Designing a nanobody against a molybdopterin synthase sulfur carrier subunit

The target was the molybdopterin synthase sulfur carrier subunit from Chloroflexota.

Target sequence: MHLPAFCTPFGIIGGHQPPSRRVVLNITLRLFAGYRERVGQSVLELTMPDGATVGSVAQMVFERYPGLIGTPNALVIAVNQEYQQHDYALSDGDEVALIPPVSGGRDD

Starting nanobody, numbered sequentially along the chain: QVQLVESGGGLVQVGGSLRLSCVVSGSTFSDYSVGWYRQAPGKRREMVADIFDDDTAVYAGSVKGRFTISRDNAKKTSYLQMNNVKPEDTGVYYCRLYDYNYYWGQGTQVTVSS

Backbone model:
């Protein structure tokens, strides 16, 4: 069994973290305008389960922060500065931007 | 009241460049995000790029690496620099402000010819 570089042959010492769950994604969430105001932060660090999608992030955010304008299913979202569909699979380290809807409706 | 005027469109050859401008009046421009959209004949209007109040930009995959959105808050203007244009870039380009009333201008026509 290969030990982490900071372990000794006599045990695990020096900053060993709690056991990791099976692969999780660390993503950076960017919030603008009314979303930033409602949440109180412009940047959040999120941990998402392996296999999470753009749509998963939208659902989680609306569950965690009730009262955001719009619906999670219709939200426009960018990953790494590029708009993506809700079924887009996320990778560890992705930067996700939620783009709030405008008031007054739209015909896109 | 807010007004948006797009300009800078015209005829451009495939592979060429063009810079569009969106001048905004009647608002505190720096507080808003600006979006660019386009519509080709017979197609739905599609998002091209957004620039936020912190100058973060996002793009449609079809234009990323070729188009650059920017803003100049002193001039209350957003720019869309279009490089290496392709026939599918033909259409009417519109700008918009986010976070308040929804406004569209008349747009500016871009026609890409071979």

All structures and binding effects described here were predicted by computer, and none was measured in the laboratory.

Round 1 tested S33->R in the binder's CDR1, where the serine had no steady contact with the target. Predicted binding was greatly improved, and this design became the incumbent. The arginine formed a hydrogen bond to the backbone of target P100, although binder D50 stopped packing on target Y83. The long side chain probably bridged a gap that serine could not span.

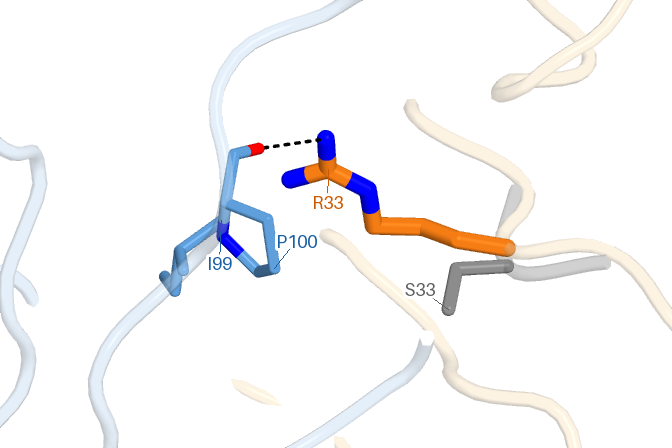
S33->R beside target I99 and P100, with the old side chain in gray, the new one in orange and target residues in blue. Dashes in these pictures mark polar contacts in a single prediction; some don't hold up in repeat predictions, and the text doesn't count them.

Round 2 combined D31->S + V58->F. D31, in CDR1, had no lasting target contact, while V58, in CDR2, packed on target A78, Q81 and Y83. The pair was expected to hurt binding and was dropped. S31 made no steady contact either, but F58 kept the valine's partners and added target F32, A97 and I99. Elsewhere, binder D53 lost its salt bridge to target R36. Wider hydrophobic packing evidently did not guarantee a gain, though neither mutation could be blamed alone.

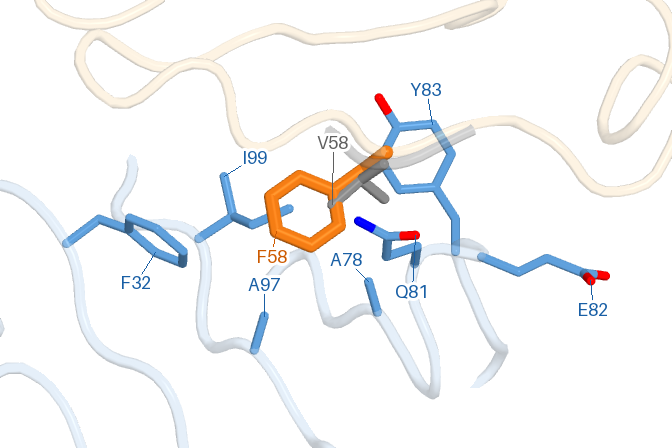
V58->F among target F32, A78, Q81, E82, Y83, A97 and I99.

Round 3 tried V58->F + N101->S, pairing the same change to the valine on target A78, Q81 and Y83 with one at a CDR3 asparagine that had no steady partner. Predicted binding was reduced, so the incumbent stayed. F58 spread over the same wider patch, S101 found no partner, and binder K64, in the framework, lost its hydrogen bond to the backbone of target N80. The larger ring may have required small adjustments that cost contacts nearby.

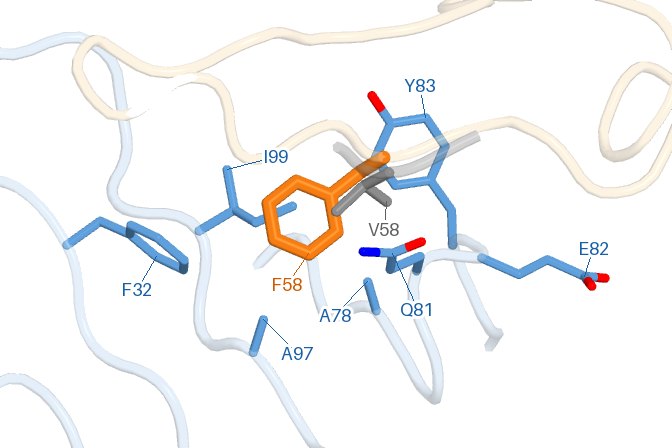
V58->F with target F32, A78, Q81, E82, Y83, A97 and I99 around it.

In round 4, F52->Y added a hydroxyl to a CDR2 ring that rested on target F32 and I99. The mutation was expected to hurt badly and was rejected. No binding pose could be predicted with confidence, so there were no new contacts to inspect. A plausible reading was that this hydrophobic site had neither room nor a hydrogen-bonding partner for the extra polar group.

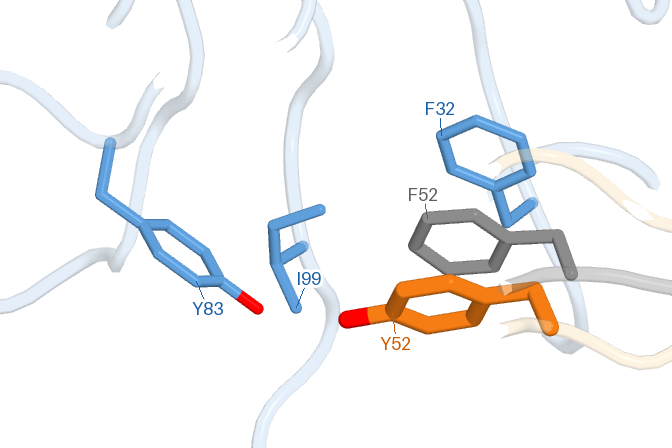
F52->Y near target F32, Y83 and I99.

Round 5 brought together T56->S + A57->T + V58->F + N101->S. In CDR2, T56 packed on target F32, A57 made a backbone hydrogen bond to target Q81, and V58 lay on target A78, Q81 and Y83; N101 had no steady contact. Predicted binding was improved, and the design took over as incumbent with all four mutations.

S56 stayed on target F32 and gained a hydrogen bond to target R30, while T57 kept the backbone bond to target Q81 and added another through its side chain. F58 covered its wider patch, S101 grazed target V102 and S103, and binder F52 extended onto target P100. This design differed from that of round 3 only at positions 56 and 57, so one or both of those changes made the difference, probably through the added hydrogen bonding.

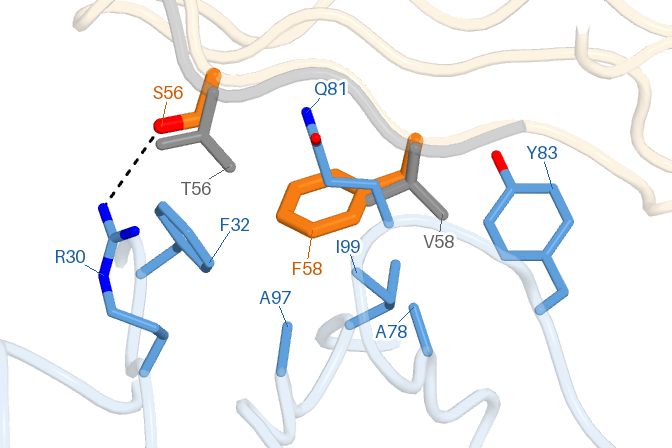
V58->F and T56->S with target R30, F32, A78, Q81, Y83, A97 and I99.

Round 6 tested Y59->T at a CDR2 residue whose backbone was hydrogen-bonded to the backbones of target Q81 and Y83, as in a beta sheet. Predicted binding was sharply reduced, and the tyrosine was retained. T59 preserved those bonds and binder F58 gained a backbone bond to target Y83, but binder T57 lost its side-chain bond to target Q81. These small changes hardly explained so large a loss. The tyrosine may have helped hold the binder's own strand in shape.

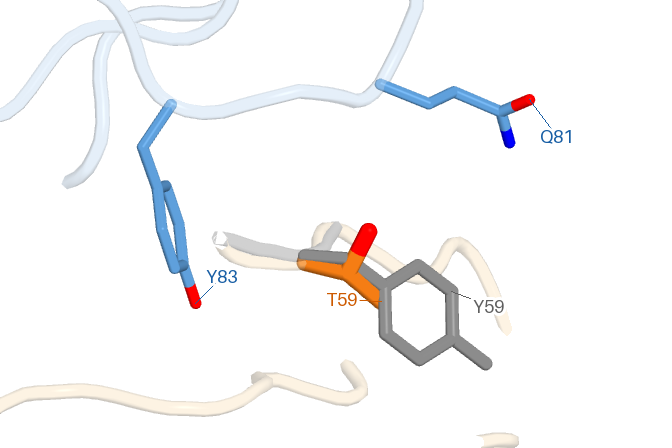
Y59->T next to target Q81 and Y83.

Round 7 restored starting residues with R33->S + S56->T + F58->V + S101->N. R33 had bonded to the backbone of target P100, S56 had contacted target R30 and F32, F58 had covered the patch around target A78 and I99, and S101 had brushed target V102 and S103. The set was expected to hurt and was not kept. The pose shifted, the hydrogen bonds from positions 33 and 56 disappeared, V58 covered less surface, and binder K64 let go of target N80 and E82. New packing, including binder Y37 on target V102, apparently did not compensate. Given round 1, losing the arginine was a likely contributor.

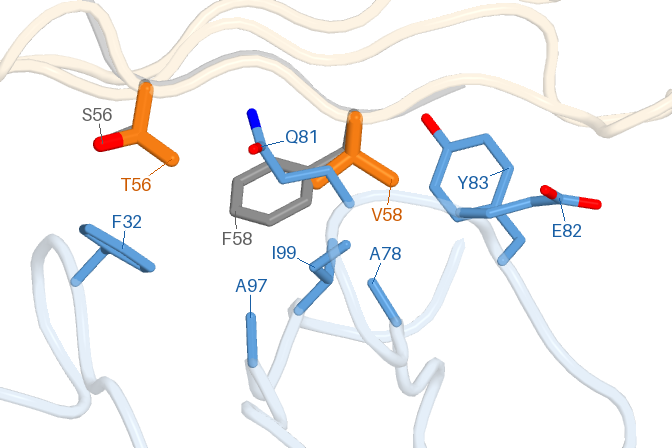
F58->V and S56->T with target F32, A78, Q81, E82, Y83, A97 and I99.

Round 8 introduced S56->Y + Y59->L + R96->N + S101->L. S56 contacted target R30 and F32, and Y59 paired with the target backbone at Q81 and Y83. In CDR3, R96 packed on target V102 and S101 lay lightly against target V102 and S103. Predicted binding was greatly reduced, leaving the incumbent in place. Y56 formed hydrogen bonds to target R30 and E95, and L59 kept the backbone pairing, but N96 and L101 had no steady contacts. Binder D54 lost its salt bridge to target R30, while binder K64 traded its bond to target N80 for a salt bridge with target E82. Removing Y59 was one suspect, as in round 6, but was not isolated here.

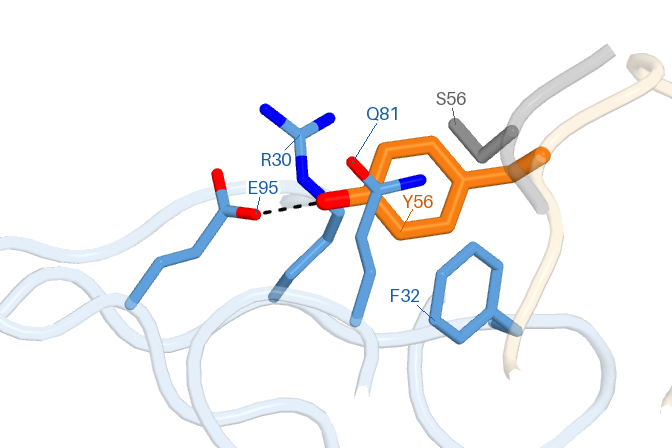
S56->Y beside target R30, F32, Q81 and E95.

Round 9 tested T57->I + Y98->H + S101->G + Y102->L. T57 was hydrogen-bonded to target Q81; in CDR3, Y98 packed on target V102, S101 skimmed target V102 and S103, and Y102 rested on target G105. This combination was expected to hurt, and it was discarded. H98 still packed on target V102, but G101 and L102 made only glancing contacts, and I57 lost both kinds of hydrogen bond to target Q81. Isoleucine branches like threonine but lacks its hydroxyl, which may account for part of the loss.

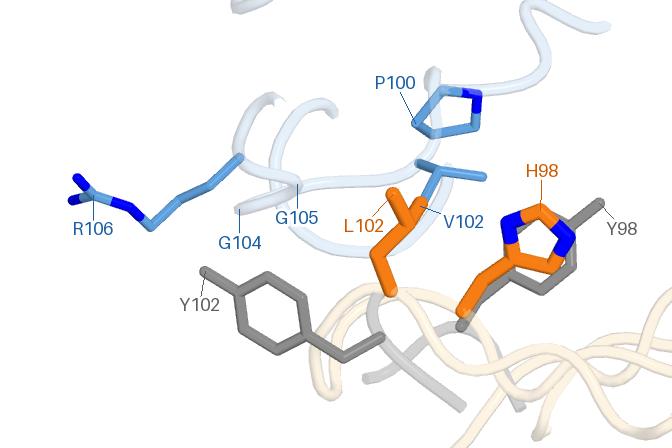
Y102->L and Y98->H near target P100, V102, G104, G105 and R106.

Round 10 combined R33->S + F52->L + S56->T + S101->N. R33 bonded to target P100, F52 packed on target F32, I99 and P100, S56 contacted target R30 and F32, and S101 just reached target V102 and S103. Predicted binding was severely reduced, and the incumbent stood. The modelling yielded no reliable pose. Round 7 had included the other three mutations with a milder loss, which cast suspicion on F52->L, though the designs also differed at position 58. Leucine is hydrophobic but may not have filled the space of a flat ring.

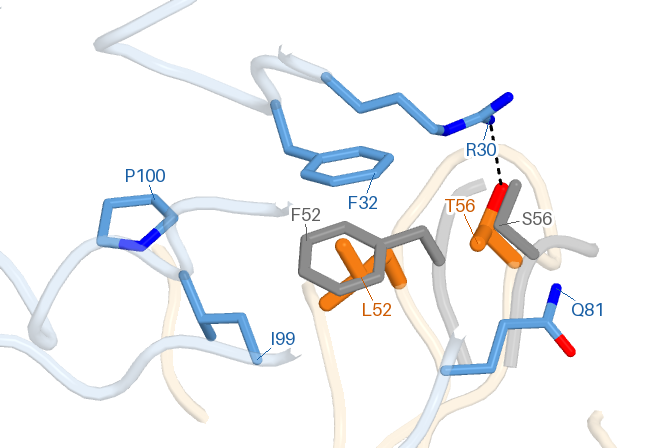
F52->L and S56->T with target R30, F32, Q81, I99 and P100.

In round 11, F52->H + D53->Q changed the ring on target F32, I99 and P100 and the neighboring CDR2 aspartate, which formed a salt bridge with target R36. The pair was expected to hurt considerably and was set aside. In a shifted pose, H52 kept target F32 and I99 but lost P100, while Q53 only brushed target S103, G104 and G105. A more polar ring on a hydrophobic surface and the loss of a complementary charge could both have contributed.

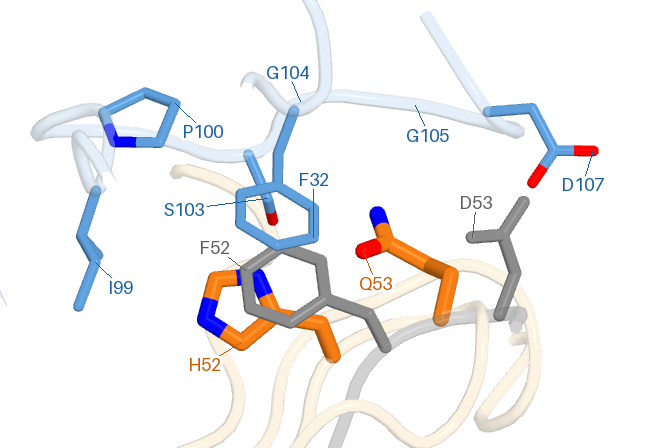
F52->H and D53->Q with target F32, I99, P100, S103, G104, G105 and D107.

Round 12 made the CDR2 mutations D50->I + D53->E + S56->Y + F58->I. D50 was hydrogen-bonded to target Y83, D53 paired with target R36, S56 contacted target R30 and F32, and F58 covered its broad patch. Predicted binding was again much reduced, and none was adopted. The pose moved, I50 and E53 kept only faint contacts, and I58 no longer reached target F32 or A97. Y56 packed widely and bonded to target E95, but framework residue M47 came away from target V76. The added packing seemed a poor trade for well-placed polar interactions.

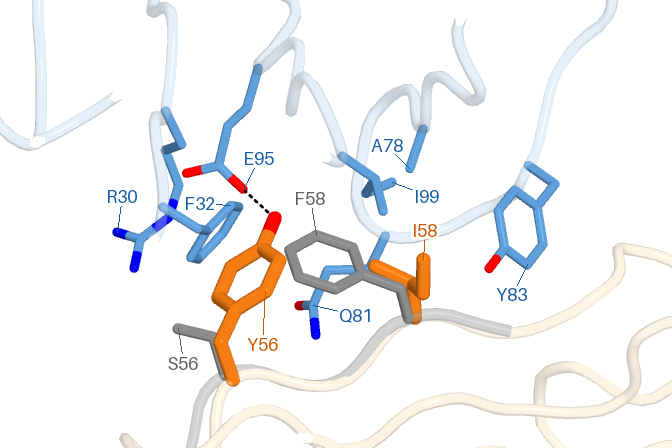
F58->I and S56->Y among target R30, F32, A78, Q81, Y83, E95 and I99.

Round 13 tried S56->E + Y98->W, replacing the serine on target R30 and F32 and the tyrosine on target V102. These mutations were expected to hurt a great deal, so the incumbent remained. E56 formed a salt bridge with target R30 and W98 packed on target P101 and V102, while binder T57 lost its side-chain bond to target Q81. The contacts alone did not explain the size of the loss. Both replacements were larger and might have crowded the interface.

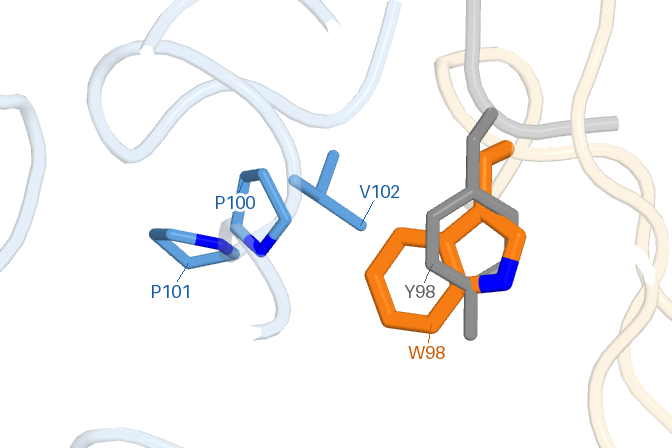
Y98->W beside target P100, P101 and V102.

Round 14 tested D53->R + D54->Y + F58->L + Y98->F. The two CDR2 aspartates formed salt bridges with target R36 and R30, respectively, F58 lay across the patch around target A78 and I99, and Y98 packed on target V102. Predicted binding was strongly reduced, and the variant was rejected. It had no dependable pose. Removing both negative charges and placing an arginine near target R36 could have turned attraction into repulsion, though the other mutations may also have mattered.

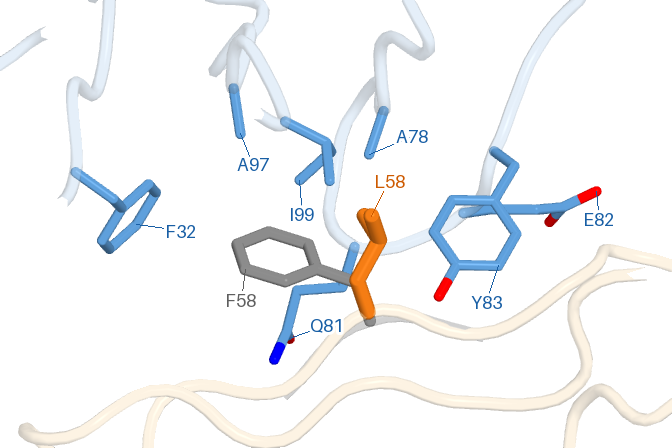
F58->L, with the variant laid onto the earlier design's pose, among target F32, A78, Q81, E82, Y83, A97 and I99.

Round 15 combined D55->G + S56->T + F58->V + Y98->D. D55, in CDR2, had no steady partner, S56 contacted target R30 and F32, F58 covered its usual patch, and Y98 lay on target V102. Predicted binding was essentially unchanged, and the incumbent was kept. G55 made no lasting contact, T56 retained the serine's interactions, V58 packed over a smaller area, and D98 still met target V102. Unless opposing effects cancelled, neither S56, F58 nor Y98 was essential. That pointed toward T57 as a source of the gain in round 5.

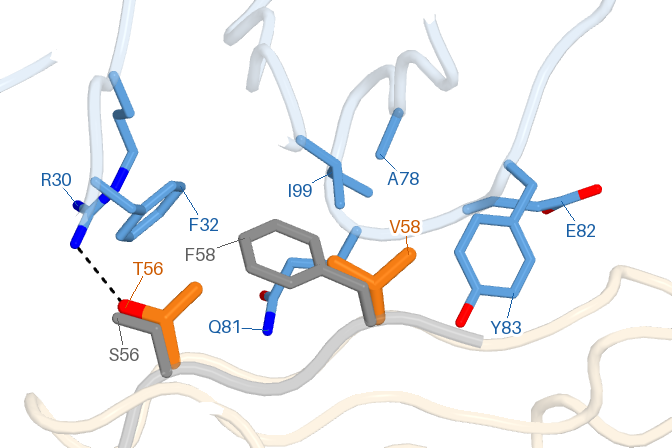
F58->V and S56->T with target R30, F32, A78, Q81, E82, Y83 and I99.

Round 16 isolated D55->G, at the aspartate with no steady target contact. This left predicted binding about the same, and the mutation was not carried forward. The glycine had no partner either, suggesting that this side chain contributed little. Binder D53 lost its salt bridge to target R36 at no evident cost, a caution against resting an explanation on that bond alone.

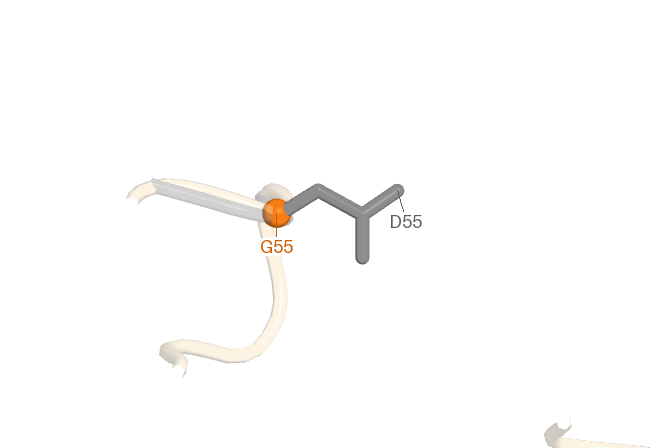
D55->G, with no target residue close enough to be drawn.

Round 17 tested Y98->S + Y102->D, replacing CDR3 tyrosines that packed on target V102 and G105, respectively. The pair was expected to help, and the design became the new incumbent. Both S98 and D102 packed on target V102. Binder R96 sat close to the like-charged target R106, so an added negative charge may have eased repulsion, although D102 formed no salt bridge. Smaller side chains may also have fitted better, but the two mutations were not tested separately.

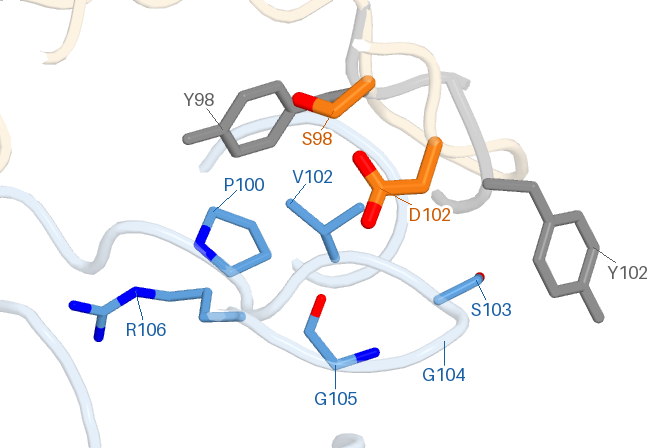
Y102->D and Y98->S near target P100, V102, S103, G104, G105 and R106.

In round 18, Y100->G removed a CDR3 side chain that only grazed target E37 and S103. Predicted binding was effectively unchanged, so the incumbent kept its tyrosine. G100 had no steady contact, and the ring's light touches had apparently been worth little.

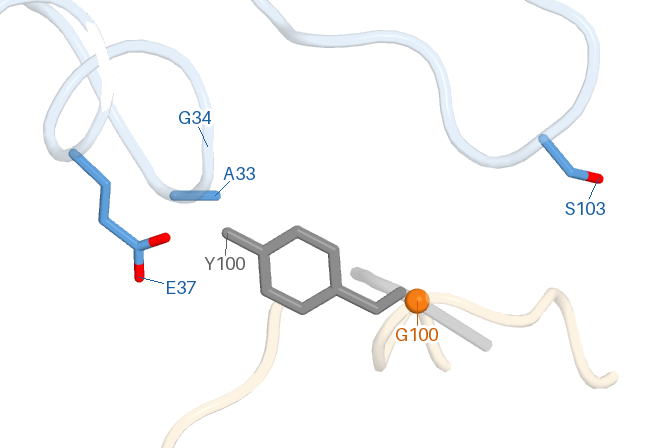
Y100->G near target A33, G34, E37 and S103.

Round 19 tried D53->E + D54->S. D53 formed its salt bridge with target R36, while D54 by then only brushed target F32. Predicted binding was reduced, and both aspartates stayed. E53 lost the bridge and just reached target A33, while S54 remained lightly against target F32. As in round 12, glutamate kept the charge without keeping the bond, perhaps because it was too long. The loss of negative charge at position 54 may also have counted.

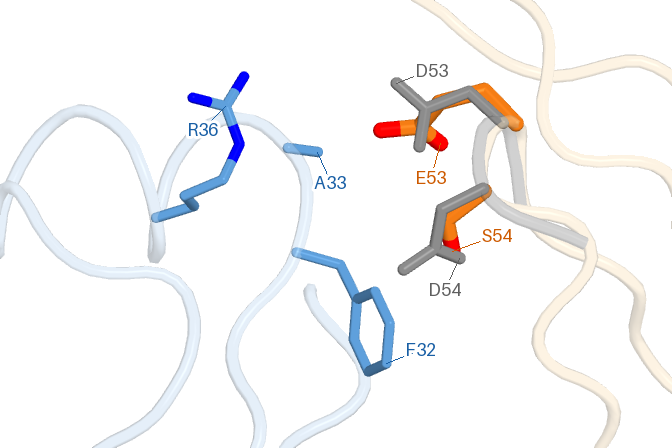
D53->E and D54->S beside target F32, A33 and R36.

The best design overall was the incumbent from round 17, carrying S33->R + T56->S + A57->T + V58->F + Y98->S + N101->S + Y102->D. Its predicted binding was greatly improved over the start, and its interface was modelled with confidence.

Final nanobody: QVQLVESGGGLVQVGGSLRLSCVVSGSTFSDYRVGWYRQAPGKRREMVADIFDDDSTFYAGSVKGRFTISRDNAKKTSYLQMNNVKPEDTGVYYCRLSDYSDYWGQGTQVTVSS

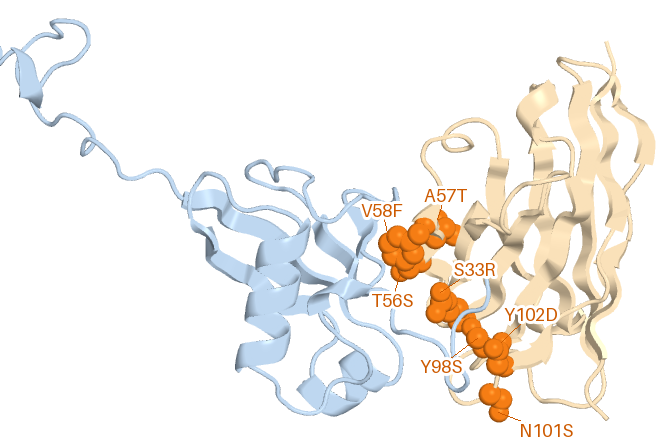
The whole final complex, with the target in pale blue, the binder in pale orange and side chains that differ from the start as orange spheres.

For this target, the predictions favored an interface built mainly on the binder's CDR2. They favored phenylalanine at 52 against target F32, I99 and P100, aspartate at 50 bonding to target Y83, threonine at 57 bonding to target Q81, and tyrosine at 59, whose backbone paired with the target's. Aspartate at 53 suited target R36, and framework residues M47 and K64 contacted the stretch from target V76 to Y83. The clearest single gain came from arginine at 33 in CDR1, reaching the backbone of target P100.

The predictions also favored a small hydroxyl-bearing residue at binder position 56, a hydrophobic one at 58, where phenylalanine and valine both served, and serine at 98 together with aspartate at 102 against target V102. Positions 55 and 100 tolerated glycine. They argued against replacing F52 or Y59 and, less directly because other mutations came along, against larger residues at 56, tryptophan at 98 and giving up the aspartates at 50, 53 and 54. Extra contacts alone were no assurance of better predicted binding.